Scientist: An arginine on one strand of our target, a FabZ family 3-hydroxyacyl-ACP dehydratase from Streptococcus mutans, faces two aspartates of the starting nanobody.

The target is: MNDVRKKLKQRPPFLMVDRVIKADEDEVTCEKFVSENAAYLQGHFPEDPVFPGVLIIEFAAQSSMFLDFEKLGLEANNGYLANVEKFTFSELVRPGTILISRVHFKRVFGNFVITECEISDDQNNKVAKGILKFFIESKIN

The nanobody starts as: QVQLQESGGGLVQPGGSLRLSCAASGSVSSILHMGWYRQPPGKQREWVATISDDDIIYYADSVKGRFAISRDNAKNTVYLQMNDLKPEDTAVYYCNAFDLDSTSWGQGTQVTVSS

Computed backbone of the complex, before any changes:
């Protein structure tokens, strides 16, 4: 398991990746446990906790940063989420769920990187899917 | 495939204790998480506790401080120690195992908390 904090700048409560399960050349698989005690669930919703869809998108975005940008000459820590496309949500996510992201490079052109994201839960239900576009700075000589 | 067999259920008085066991067999090396769910009479199944392959443990708030999940890797077995049992803990308890390809469920074991 990689130390997520070495690669991501985000910290709790906005750190959405708990561990990297595997990383292949063009694909990564990450997980997140949805805890009852997370601060954002106390307000969403107090009597009916549901993990927000926008945080599922953030989980996918943070997962994307574990792809191998170095082979492309890009610095992952110097990037921005530029676009969210065709994200659909098919299951509500409640405390006690383990989310699994599978993210792969879809297209790379210059400093723009497009990833395709598929999120499932620990019961193998499909939770969400979509496309993210990042602008990522080039590494300097 | 992973096969799961629960045991240890039964009838117990309020305030009593039970220990549930779940033995895993088959393709056990790929398991990422094992855990316990329960289905109270007439209600939907609800999550109870989870233990990861790297020994991170999570509990539902309703059981925290009363239940303890543990694992014996040599036996591929997960336990749920249930203390200070209450009538609302009455349910069929299911063991669950998850890997990236599938999820597996046991057949369940009945726990009844009654005077």

Colleague: Every structure here is computed, and every verdict on binding is inferred from those models, with nothing measured. Numbering runs sequentially along each chain, without an antibody scheme. Swaps are always in the binder, made on the best design so far, the template.

Scientist: Is D53→W with D54→Y in CDR2, plus D101→Q in CDR3, worth pursuing?

Colleague: No, it is predicted to bind far worse. D53 and D54 both form salt bridges with target R19, while D101 only grazes target N124. The design has no reliable pose, plausibly because aromatic rings cannot replace that charge pairing.

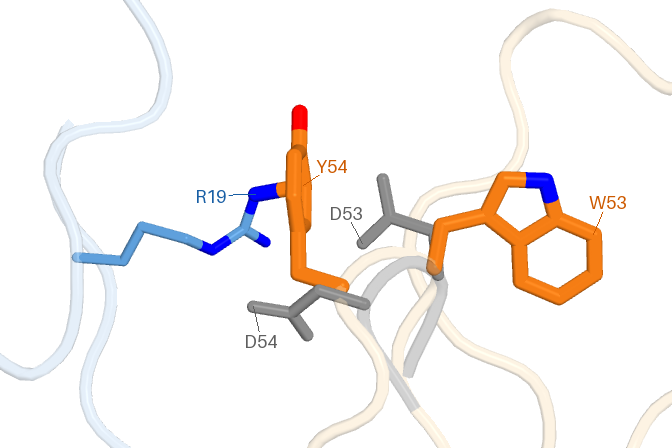
D53→W and D54→Y beside target R19, with old side chains gray, new ones orange and target residues blue. Throughout, dashed lines are the polar contacts of just the one model drawn; the discussion ignores those that don't recur across predictions.

Scientist: Should I expect D53→Q alone to leave binding intact, or change it?

Colleague: Change it, for the worse, in the prediction. Glutamine can hydrogen-bond but lacks the charge for a salt bridge with target R19, which may explain why the binder's placement becomes uncertain.

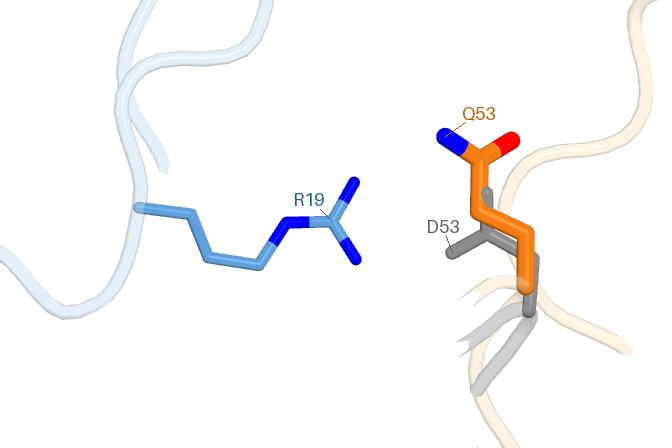
D53→Q beside target R19.

Scientist: Is binding preserved with D53→E and Y59→F in CDR2?

Colleague: No, predicted binding is reduced, and no clear pose emerges. Glutamate keeps the charge, so its extra length may suit target R19 poorly. However, Y59, which brushes target E36, changes too.

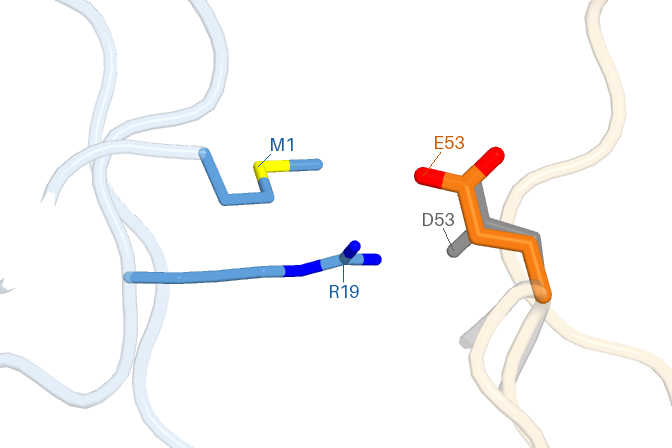
D53→E overlaid on the template's pose, near target M1 and R19.

Scientist: Do L100→M and T103→P in CDR3 undermine what the template does well?

Colleague: Yes, severely, by the prediction. L100 rests against target T29 and makes a backbone hydrogen bond to target R102, while T103 touches target Q123. Proline may distort the loop, though either swap could explain the unresolved pose.

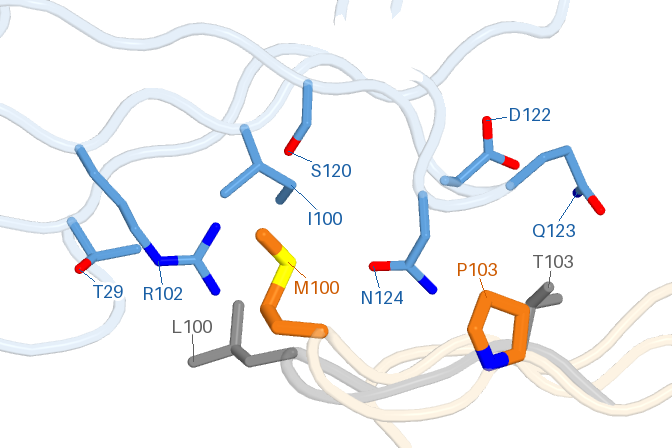
L100→M and T103→P overlaid on the template's pose, near target T29, R102 and Q123.

Scientist: Is T50→V in CDR2 expected to increase affinity?

Colleague: No, a large decrease is expected, with no dependable pose. Valine replaces a hydroxyl with a methyl, but T50 only skims target I98, so the contacts don't explain the loss.

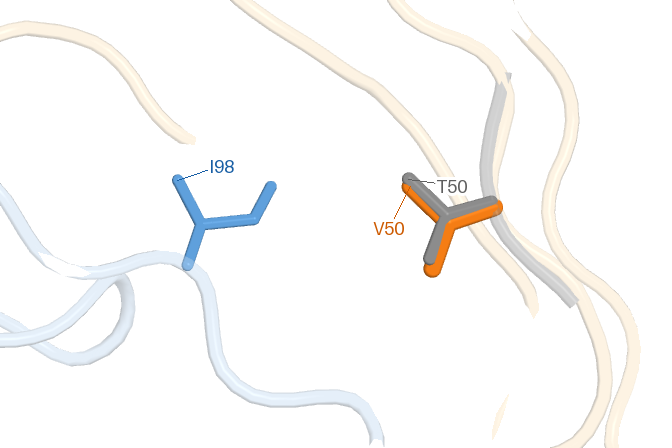
T50→V overlaid on the template's pose, near target I98.

Scientist: Is Y58→R in CDR2 worth pursuing?

Colleague: Yes, it is predicted to bind better and becomes the template. Arginine lies against target F33 as tyrosine does, and binder D61 gains a hydrogen bond to target N37. The positive charge may also suit nearby target D18.

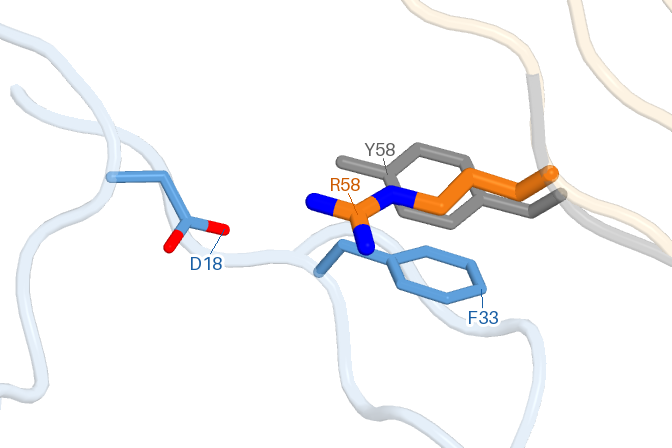
Y58→R beside target D18 and F33.

Scientist: Would H33→F in CDR1 with N96→Y in CDR3 leave binding intact?

Colleague: No, predicted binding changes greatly for the worse. H33 hydrogen-bonds to target E31 and touches target I98, while N96 hydrogen-bonds to target Q123. The design cannot be placed reliably, perhaps because bulkier rings disrupt these polar pairings.

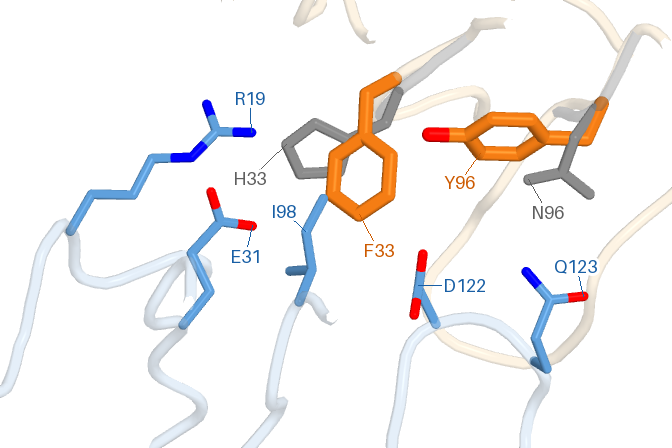
H33→F and N96→Y overlaid on the template's pose, near target E31, I98 and Q123.

Scientist: Is binding preserved with D53→F?

Colleague: No, modelled binding is sharply reduced, and the pose is uncertain. Phenylalanine offers target R19 neither a negative charge nor an oxygen to bond with, the likely problem.

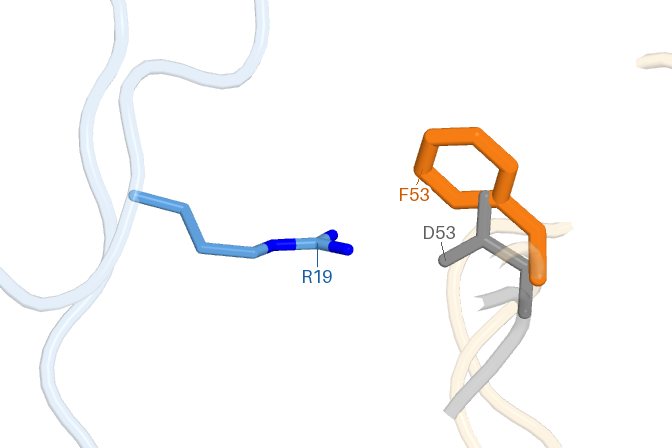
D53→F beside target R19.

Scientist: Do S30→G in CDR1 and D99→T in CDR3 undermine the template?

Colleague: No, they build on its predicted binding, and both carry forward. Position 30 has no lasting target contact before or after, and position 99 just grazes target N124 either way. The contacts leave this gain unexplained.

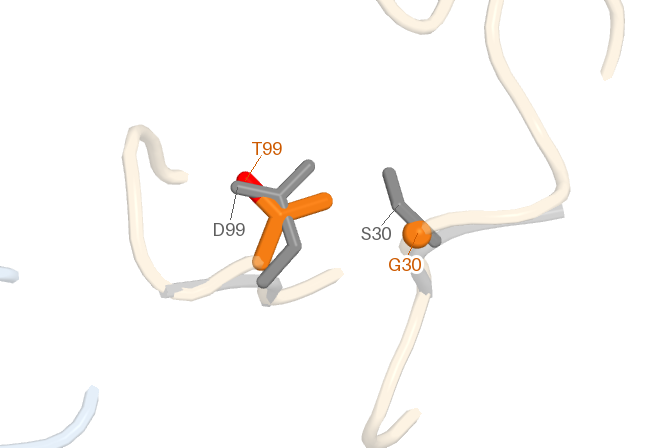
S30→G and D99→T, with no target residue close enough to draw.

Scientist: Should H33→A, D53→R and D54→T increase affinity?

Colleague: No, a steep decrease is expected, without a trustworthy pose. They remove the side chains that bond to target E31 and R19, and the new arginine may repel R19.

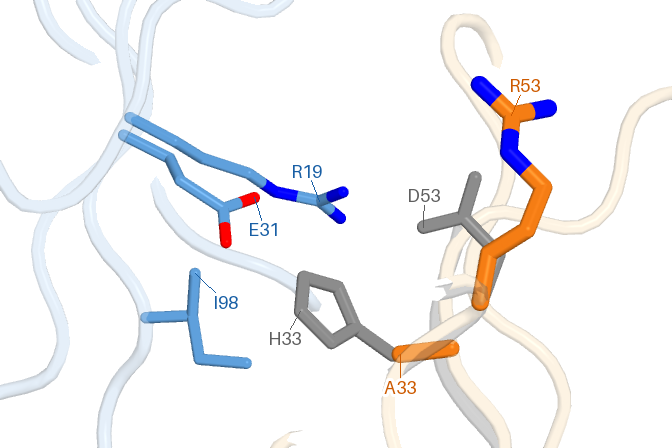
H33→A and D53→R overlaid on the template's pose, near target R19, E31 and I98.

Scientist: Is M34→T in CDR1, with Y59→F and D101→K, worth pursuing?

Colleague: Yes, predicted binding is better, so all three join the template. Position 34 has no steady target contact, 59 loses its faint touch on target E36, and 101 still brushes target N124. Binder F98 gains packing against N124, which may help, but no single swap can take the credit.

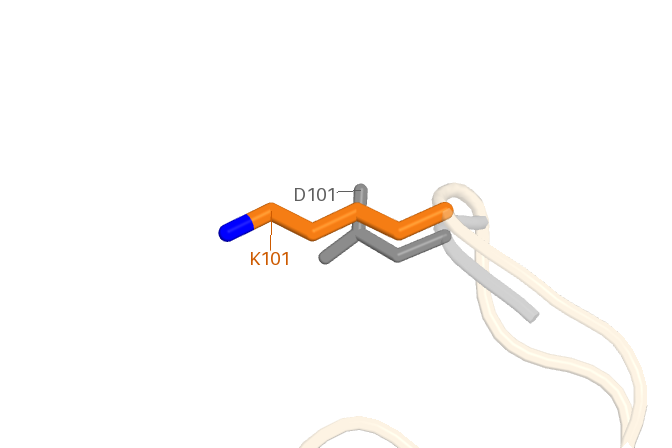
D101→K, with no target residue close enough to draw.

Scientist: Should I expect L100→F and K101→L to change binding?

Colleague: Yes, much for the worse, in the model. In this template L100 nestles against target I21, keeping its backbone bond to target R102, while K101 hardly reaches the target. A rigid ring may fit poorly at 100, but there is no firm pose to check.

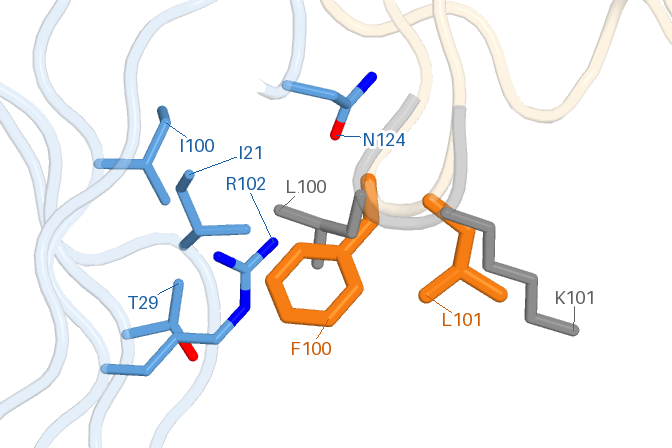
L100→F and K101→L near target I21, R102 and N124.

Scientist: Is binding preserved with H33→S, plus F98→Y and S102→F in CDR3?

Colleague: No, it is predicted to fall steeply, leaving the pose unclear. Serine may be too short for H33's bond to target E31. F98 sits against target I100, D122 and N124, and S102 makes a backbone hydrogen bond to N124, so added bulk could crowd either spot.

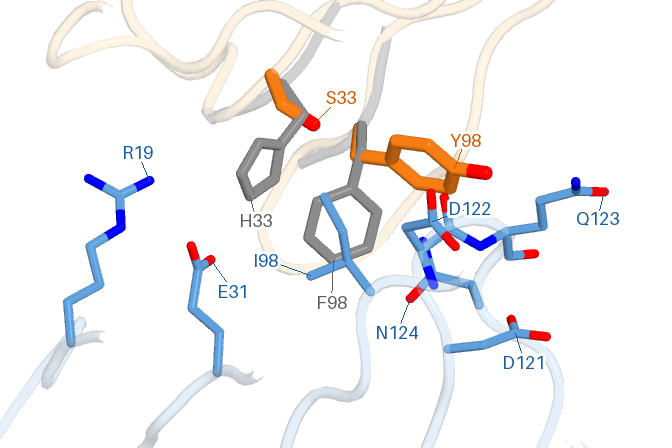
H33→S and F98→Y overlaid on the template's pose, near target E31, D122 and N124.

Scientist: Do D54→E and L100→Q undermine the template?

Colleague: Yes, computed binding suffers badly, with no convincing pose. A longer acid may misalign the salt bridge to target R19, and polar glutamine may be a poor partner for hydrophobic target I21.

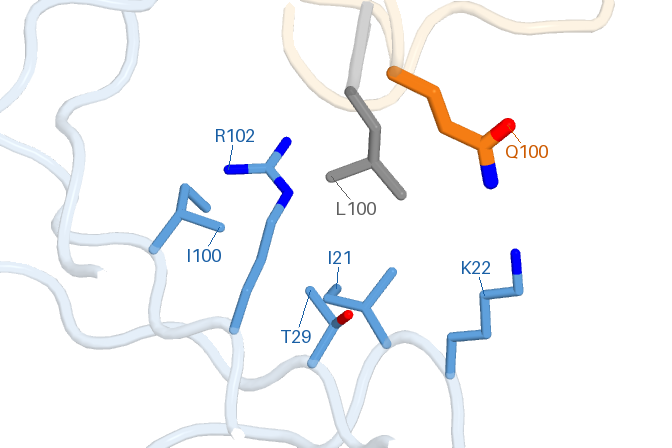
L100→Q overlaid on the template's pose, near target I21, T29 and R102.

Scientist: Is L32→A in CDR1 expected to increase affinity?

Colleague: No, a large decrease is expected. L32 covers target I21, and alanine gives that up. It makes a backbone hydrogen bond to target R19, and binder D54 gains packing there, but these apparently cannot repay the lost hydrophobic contact.

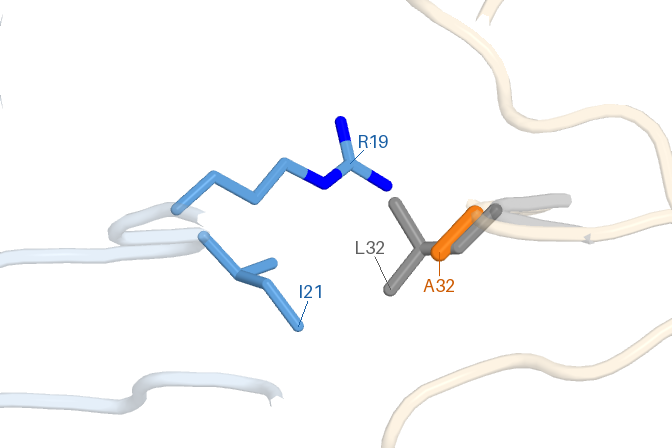
L32→A beside target R19 and I21.

Scientist: Is a design with D53→I, F98→L and L100→Y worth pursuing?

Colleague: No, it is predicted to bind far worse, despite new contacts. L98 meets target I98, I100 and D122, while Y100 touches target K22 and T29 and hydrogen-bonds to target E27. But I53 forfeits the salt bridge to target R19. The template's bonds from R58, D61 and T99 to target D18, N37 and N124, respectively, also disappear, and these losses probably outweigh the gains.

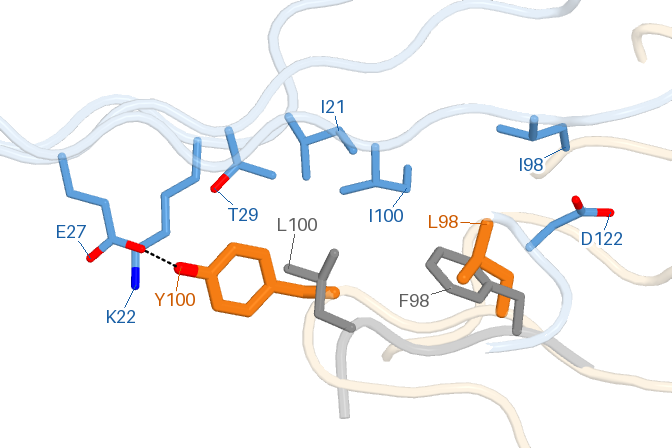
F98→L and L100→Y near target K22, E27, T29, I98 and I100.

Scientist: Would restoring tyrosine with F59→Y, alongside T103→Q, leave binding intact?

Colleague: No, predicted binding becomes far worse. Neither residue at 59 holds a target contact here. In this template T103 hydrogen-bonds to target N124 and the backbone of target D122, whereas glutamine keeps only the packing against target Q123. Binder F98 and T99 lose contacts with N124 too, suggesting that short threonine fits this loop better.

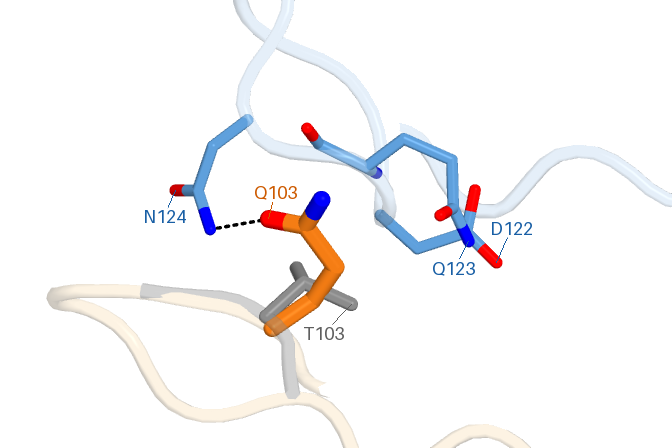
T103→Q beside target D122, Q123 and N124.

Scientist: Which design comes out best overall?

Colleague: The one carrying S30→G, M34→T, Y58→R, Y59→F, D99→T and D101→K. It is predicted to bind far better than the start, with moderate confidence in its interface.

Its sequence is: QVQLQESGGGLVQPGGSLRLSCAASGSVSGILHTGWYRQPPGKQREWVATISDDDIIRFADSVKGRFAISRDNAKNTVYLQMNDLKPEDTAVYYCNAFTLKSTSWGQGTQVTVSS

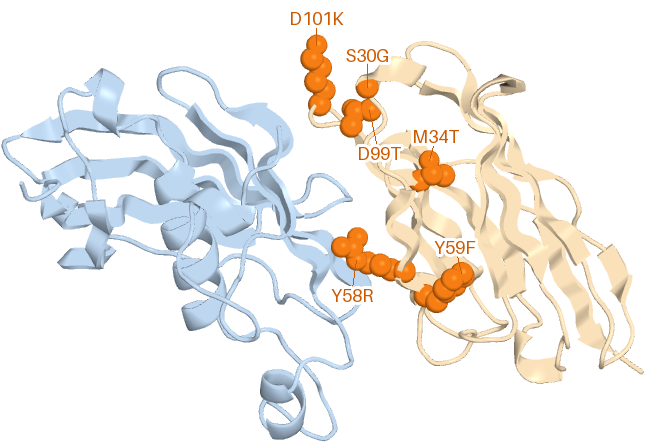
The final complex, with the target pale blue, the binder pale orange and side chains that differ from the start as orange spheres.

Scientist: So what does this target want from a binder?

Colleague: The predictions favor matched charges and polar partners along its strands: binder aspartates at 53 and 54 for target R19, histidine at 33 for target E31, and arginine at 58 for target D18 and F33. They favor hydrophobic cover too, with leucines at 32 and 100 on target I21, phenylalanine at 98 on target I100, and framework W47, never varied, on target F33. Against the target's D122 to N124 loop, they prefer the binder's small, hydrogen-bonding T99, S102 and T103.

Single swaps argue most directly for keeping L32, T50, D53 and R58, while the other preferences rest on combined swaps and modelled contacts. The predictions argue against removing the acids facing R19, shrinking the leucine at 32, or crowding the CDR3 contacts with larger rings.